Our starting design is an 83-residue minibinder that lays its second and third helices against a mostly helical face of its target, a DUF1797 domain-containing protein from Planococcaceae.

Target: MKINHISDLLSTICQYNNVRITQTFTFENKDLIIARCVPNTTVLELTFLETSVVERYNTIEEAAVVIDLQLNQSKVI

Starting design: MSKKERAEIKVEKLAKRYMKLFKKAIKAKSKRRAIRILRIFLRALRALLIAEGLSDKDIGRFLYKQYSIFKDEAAKNGVLLSN

Folding the sequences together gives this model.
Amino acid sequence: MKINHISDLLSTICQYNNVRITQTFTFENKDLIIARCVPNTTVLELTFLETSVVERYNTIEEAAVVIDLQLNQSKVI
Amino acid sequence: MSKKERAEIKVEKLAKRYMKLFKKAIKAKSKRRAIRILRIFLRALRALLIAEGLSDKDIGRFLYKQYSIFKDEAAKNGVLLSN
Repeated sequence: MKINHISDLLSTICQYNNVRITQTFTFENKDLIIARCVPNTTVLELTFLETSVVERYNTIEEAAVVIDLQLNQSKVI
Repeated sequence: MSKKERAEIKVEKLAKRYMKLFKKAIKAKSKRRAIRILRIFLRALRALLIAEGLSDKDIGRFLYKQYSIFKDEAAKNGVLLSN
């Protein structure tokens, strides 16, 4: 999945942020990150499923970088 | 000179330093080291941009741009950092 596709998905969930839409990002059939937009904002909330850590990012651009980096890290053994 | 223009100069200096380290990791075919260097660079970059007083939108744009530059450099050397 390319980072511009990640950005488009995040933009979509922010566009419909009053309907509890989430986007799950997976690698090799394992769910790694759940993304949602905080209602009535452009703040992205990412849940890192391996650690249960929840982080907030103020922009789609920053959130997309974080997601892409995490997916690339998961490819490295 | 605007805040953004001053920040751009500082970003260029910081990126040059980290790109040198990143290229060494890429030549060694070490994805793990390359990703670690890139993560450290992005954290340092974010701190620099905050210190320069840039908006959240501009900070995100700088991070996205620099991330893409480093990924493209890795790809030129046969190291793919994305799907």

Every structure and binding outcome here is computed, not measured.

At the center, binder Tyr67 rests against target Ile3, Val65, Asp68 and Leu69, and hydrogen-bonds to Asp68, Asn72 and the Leu69 backbone. Around it, binder Arg46 and Lys71 form salt bridges with target Glu62 and Asp68, respectively. Each variant mutates the best binder so far, which we call the template.

## Variant 1

We begin with L42V+D56N+Y67E+L81F. Binder Tyr67 fills the center, Leu42 grazes target Val65 and Leu69, Asp56 hydrogen-bonds to target Asn58, and the Leu81 backbone to target Asn72. With these mutations, the target is predicted to find the binder a far looser partner. No reliable pose emerges; placing glutamate beside target Asp68 is a plausible cause.

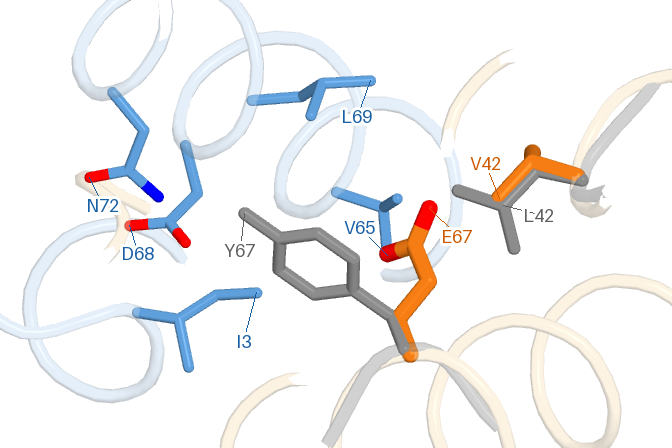
Y67E and L42V on the template's pose near target Val65, Asp68 and Leu69, with old side chains gray, new ones orange and target residues blue. Dashes in these pictures mark polar contacts in a single prediction; some don't hold up in repeat predictions, and the text doesn't count them.

## Variant 2

In R32M+L42Q+Y64Q, the old arginine touches target Val76, the leucine brushes Val65 and Leu69, and the tyrosine covers Ile3, Glu61 and Val65. Modeling suggests this greatly loosens binding. The binder's placement becomes uncertain, perhaps because polar glutamines suit the greasy patch around target Val65 poorly.

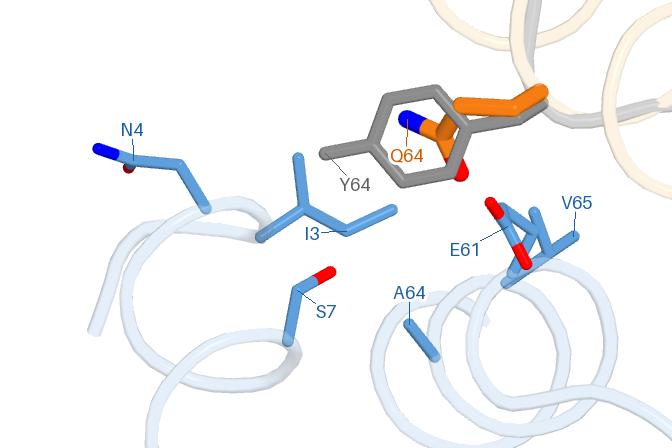
Y64Q on the template's pose, near target Ile3, Glu61 and Val65.

## Variant 3

R32M+R39S+R46H+Y64F replaces the arginines contacting target Val76, Gln73 and Glu62, and removes the hydroxyl from binder Tyr64. Following these mutations, predicted binding is severely impaired. We have no dependable pose, though losing the salt bridge to target Glu62 may contribute.

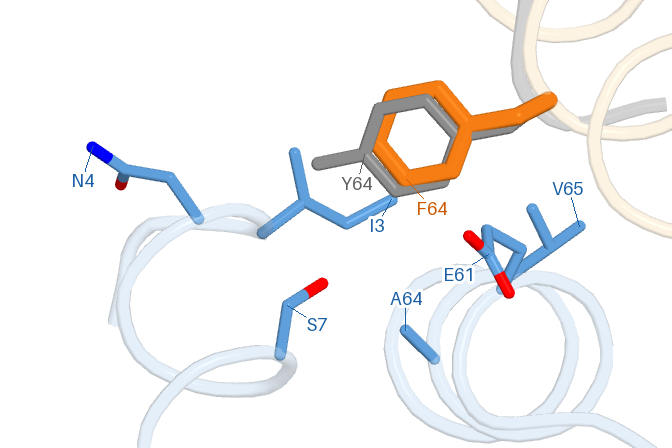
Y64F beside target Ile3, Glu61 and Val65.

## Variant 4

K31I+Y64F+Y67K changes a lysine lying on target Val76 and both tyrosines on target Val65. It yields a binder expected to grip much less firmly, with no settled pose. Lysine could pair with target Asp68, but probably cannot replace the broad ring of binder Tyr67.

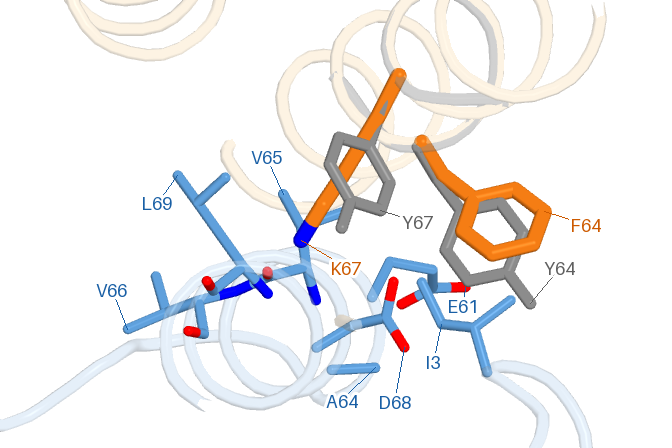
Y67K and Y64F on the template's pose, near target Ile3, Val65 and Asp68.

## Variant 5

E8K+R32A+A44S+Y64R alters binder Glu8 and Ala44, which lack steady contacts, along with Arg32 on target Val76 and Tyr64 on target Ile3, Glu61 and Val65. Build these in, and the target is expected to find a looser partner. Without a trustworthy pose, contacts cannot tell us why.

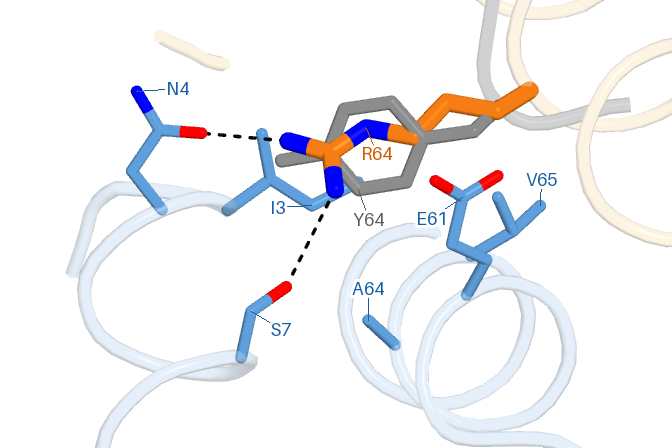
Y64R beside target Ile3, Glu61 and Val65.

## Variant 6

L38Y+R39Q+L42F surrounds target Leu69: both leucines skim it, while the arginine leans on it and hydrogen-bonds to target Gln73. The calculation suggests much looser binding than the template's. No clear pose results, and the aromatic rings may be too bulky for the space between the helices.

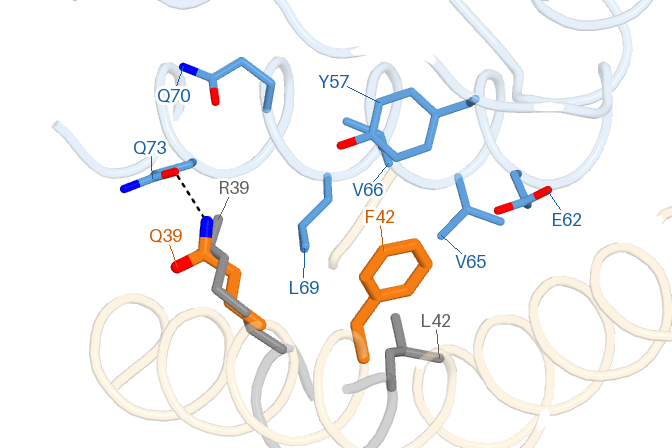
R39Q and L42F near target Val65, Leu69 and Gln73.

## Variant 7

Y67R+L81N+N83V changes the central tyrosine and the tail residues that hydrogen-bond to target Asn72 and Lys75. Afterward, the complex shows sharply impaired computed binding, and its geometry is uncertain. Every charged replacement for binder Tyr67 has now accompanied a large loss, suggesting the site prefers tyrosine, although none comes alone.

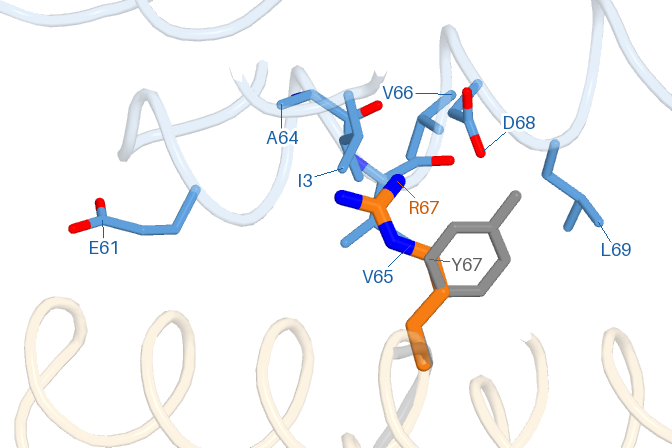
Y67R on the template's pose, near target Val65, Asp68 and Leu69.

## Variant 8

I40S puts a small polar residue in place of a second-helix isoleucine with no steady target contact. It yields a binder predicted to grip about as firmly. Serine makes no lasting contact either, which probably explains the indifference. We keep the starting template.

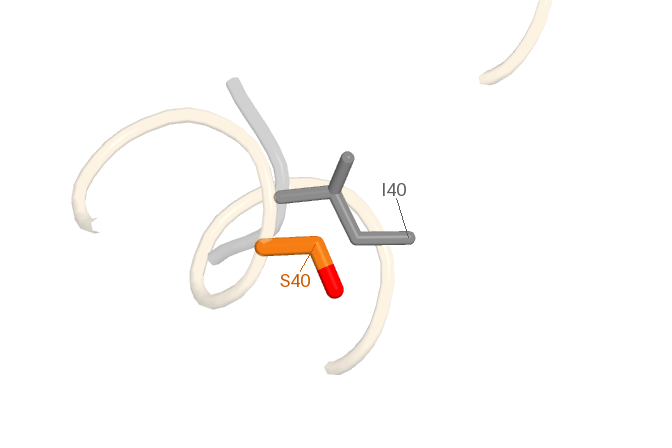
I40S, with no target residue close enough to draw.

## Variant 9

In A51K+R61E+S82P, the old alanine has no steady partner, the arginine grazes target Glu61, and the serine backbone hydrogen-bonds to target Asn72. The target is predicted to find this an essentially unchanged partner, so the template stays. Binder Pro82 now rests against target Asn72, while the backbone bonds from positions 81 and 82 disappear. Those bonds seem replaceable.

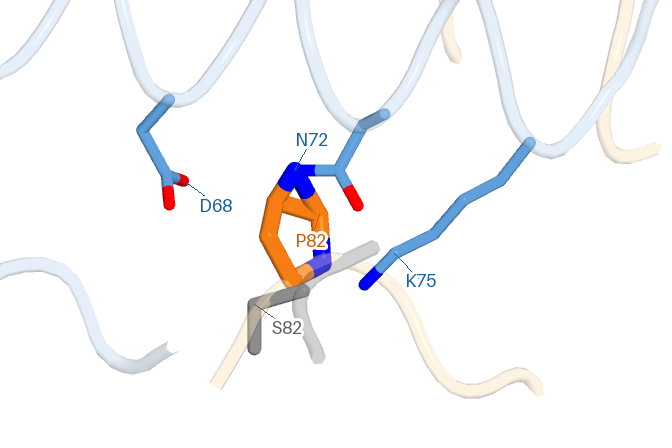
S82P near target Asp68, Asn72 and Lys75.

## Variant 10

I35L+K57S+Y64L replaces an isoleucine on target Asn72, Gln73 and Val76, a lysine skimming Thr59 and Glu61, and the tyrosine over Ile3, Glu61 and Val65. Modeling suggests this loosens binding substantially. There is no credible pose to explain the loss or single out a mutation.

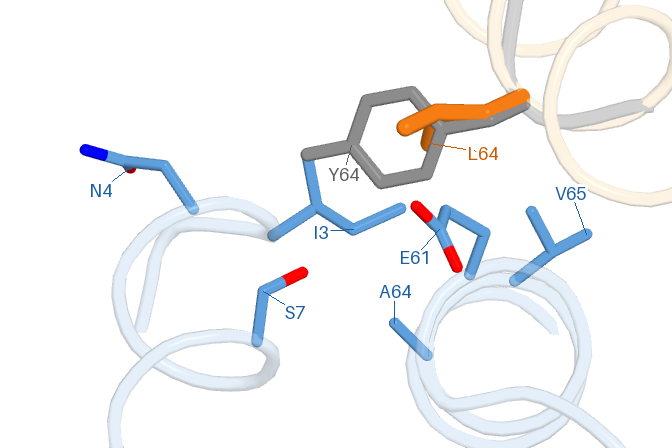
Y64L on the template's pose, near target Ile3, Glu61 and Val65.

## Variant 11

Next is R39L+L42V+L63M. Binder Arg39 contacts target Leu69 and Gln73, Leu42 brushes target Val65 and Leu69, and Leu63 sits on target Glu62. Following these mutations, predicted binding improves greatly, and this becomes the template.

Binder Val42 now nestles against target Val65 and Leu69, Leu39 only grazes that leucine, and Met63 stays on target Glu62. Elsewhere, binder Leu38 settles on target Leu69, Arg46 meets target Tyr57, and Arg43 forms a salt bridge with target Glu55. Smaller side chains may let the second helix seat more closely, though the credit belongs to the set.

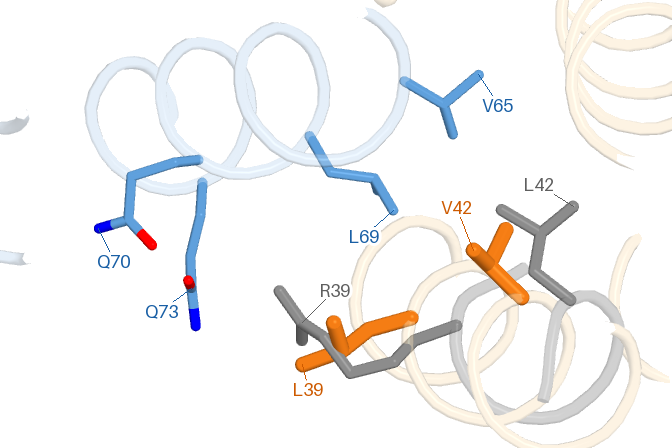
R39L and L42V near target Val65, Leu69 and Gln73.

## Variant 12

I35L+L39R+M63L changes the isoleucine on target Asn72, Gln73 and Val76, and reverts the residues facing target Leu69 and Glu62. It yields a binder expected to grip less firmly than the new template.

Binder Leu35 and Leu63 keep their predecessors' partners, and Arg39 regains its bond to target Gln73. However, binder Arg43, Arg46 and Ile59 lose target Glu55, Tyr57 and Glu62, respectively. Val42 may therefore need help from position 39 or 63.

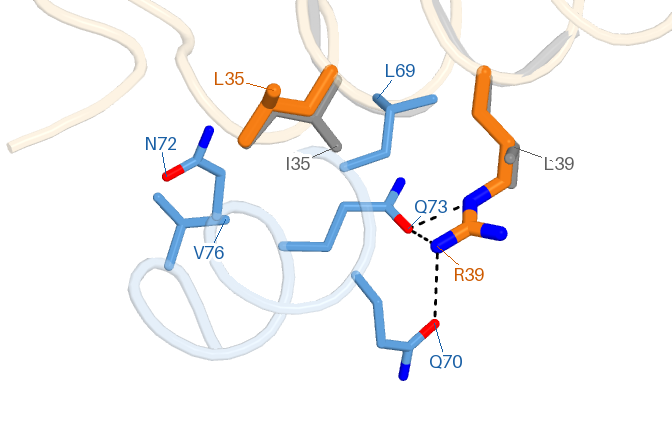
I35L and L39R near target Leu69, Gln73 and Val76.

## Variant 13

L81V shortens a tail residue whose backbone hydrogen-bonds to target Asn72. With it engineered in, the target is predicted to find a tighter partner, and we carry it forward.

The Val81 backbone bonds to target Lys75 instead, and binder Leu39 and Tyr67 engage target Leu69 more fully. Binder Arg43 loses its salt bridge and Ser82 its backbone bond. The benefit may come indirectly, from a repositioned tail.

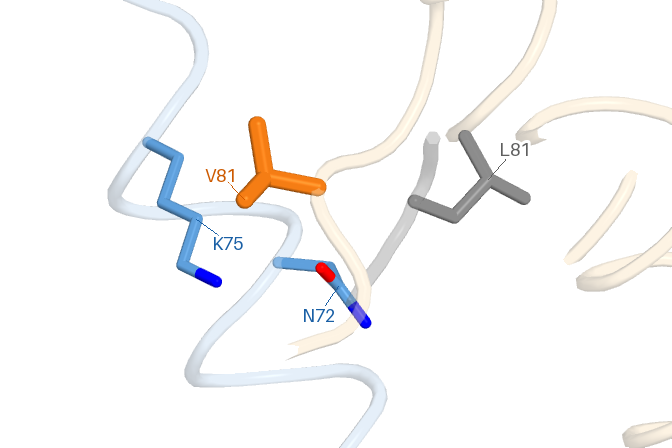
L81V near target Asn72 and Lys75.

## Variant 14

Y64L alone removes the ring covering target Ile3, Glu61 and Val65. The modeled complex suggests binding hardly changes, so the template stands. Leucine keeps only target Val65, but binder Met63 joins it there and Arg43 recovers target Glu55, perhaps compensating. In this template, the ring looks dispensable.

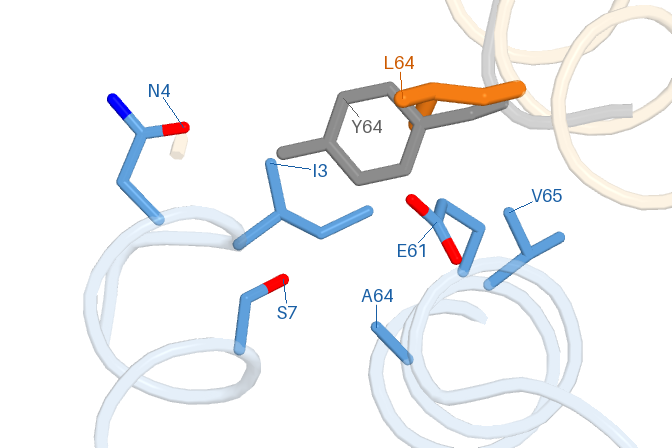
Y64L beside target Ile3, Glu61 and Val65.

## Variant 15

K31A+I35L+Y64L+K71L combines that mutation with changes to binder Lys31 on target Val76, Ile35 on target Gln73 and Val76, and Lys71, which pairs with target Asp68. The resulting complex shows improved predicted binding, giving us a new template.

Binder Ala31 retains target Val76, Leu35 adds target Asn72, and Leu71 only skims target Asp68 and Asn72. The contact shifts seen with Y64L recur. Since that mutation alone is neutral, the gain probably involves its companions, despite the lost salt bridge.

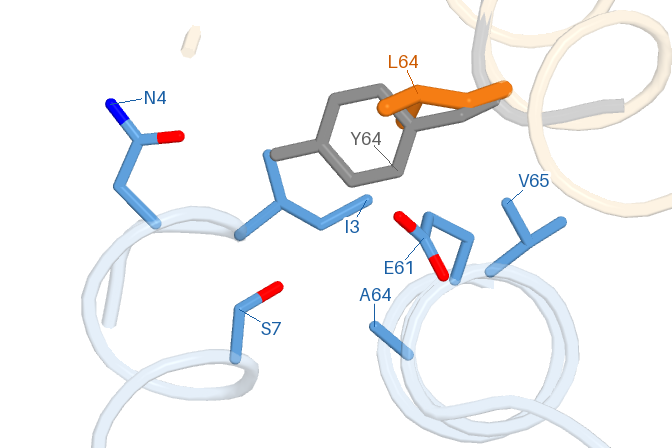
Y64L with target Ile3, Glu61 and Val65.

## Variant 16

G60T+Y67H+N83W changes the central tyrosine, a glycine grazing target Thr59, Glu61 and Glu62, and an asparagine brushing the target's N-terminus. It yields a binder predicted to grip far less firmly.

Binder Thr60 hydrogen-bonds to target Thr59 and Glu62, and Trp83 lies on target Lys75 and Val76. But His67 lacks the tyrosine's hydrogen bonds, and binder Met63 and Leu64 leave target Val65. Gains at the edges apparently cannot repay losses at the center.

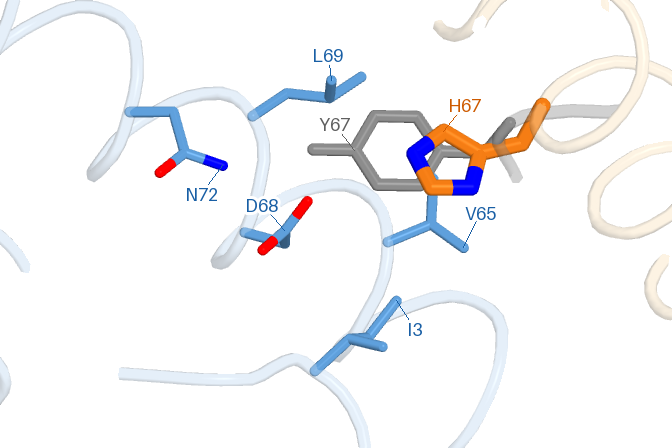
Y67H near target Val65, Asp68, Leu69 and Asn72.

## Variant 17

M63Q swaps the methionine on target Glu62 and Val65 for a polar side chain of similar length. With this change, the target is expected to find a looser partner. Glutamine makes only glancing contact with both, suggesting that this spot needs a nonpolar surface as well as reach.

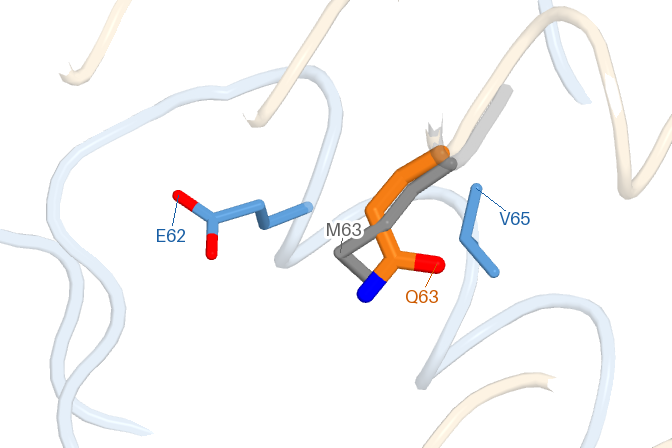
M63Q beside target Glu62 and Val65.

## Variant 18

A31L+L38V+Y67F+L71F alters the alanine on target Val76, the leucine on target Leu69, the central tyrosine, and the leucine skimming target Asp68 and Asn72. Modeling suggests it greatly loosens binding, and leaves the pose unresolved. Losing the tyrosine's hydrogen-bonding hydroxyl is a reasonable suspect, but the other size changes could also matter.

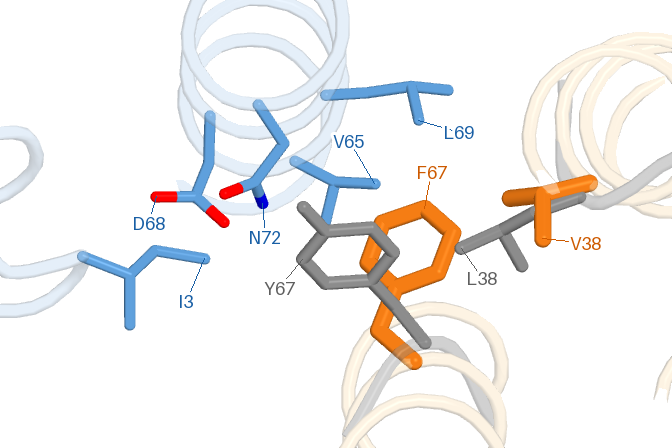
Y67F and L38V on the template's pose, near target Asp68, Leu69 and Asn72.

## What the target wants

The best design is variant 15, predicted to bind far better than the start, with a confidently modeled interface. It accumulates R39L+L42V+L63M, then L81V, then K31A+I35L+Y64L+K71L.

Final design: MSKKERAEIKVEKLAKRYMKLFKKAIKAKSARRALRILLIFVRALRALLIAEGLSDKDIGRFMLKQYSIFLDEAAKNGVLVSN

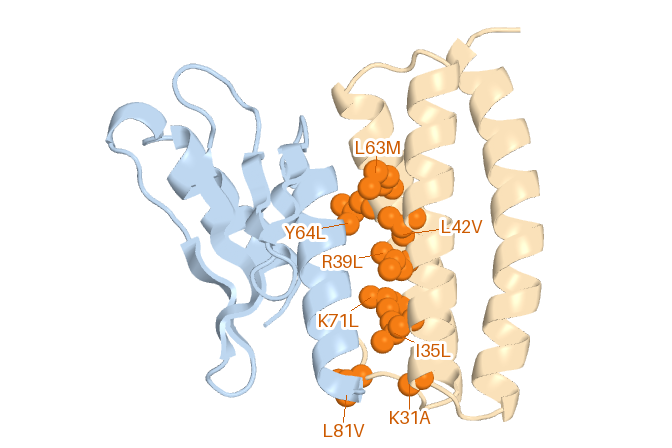
The final complex, with the target pale blue, the binder pale orange and side chains that differ from the start as orange spheres.

The predictions favor a tyrosine at binder position 67, combining ring contact on target Ile3, Val65 and Leu69 with hydrogen bonds to Asp68 and Asn72. Around it, they favor modest nonpolar side chains: Ala31 and Leu35 on target Val76, Leu38 and Leu39 on target Leu69, and Val42, Met63 and Leu64 on target Val65. Most arrive in groups, so their individual worth is uncertain, whereas valine at tail position 81 helps on its own.

At the rim, the favored design keeps polar partners: binder Arg43 for target Glu55, Arg46 for target Glu62, and Asp56 for target Asn58. The predictions argue against glutamine at binder position 63 and, from combined mutations only, against replacing Tyr67 or crowding positions 38 and 42 with aromatic rings.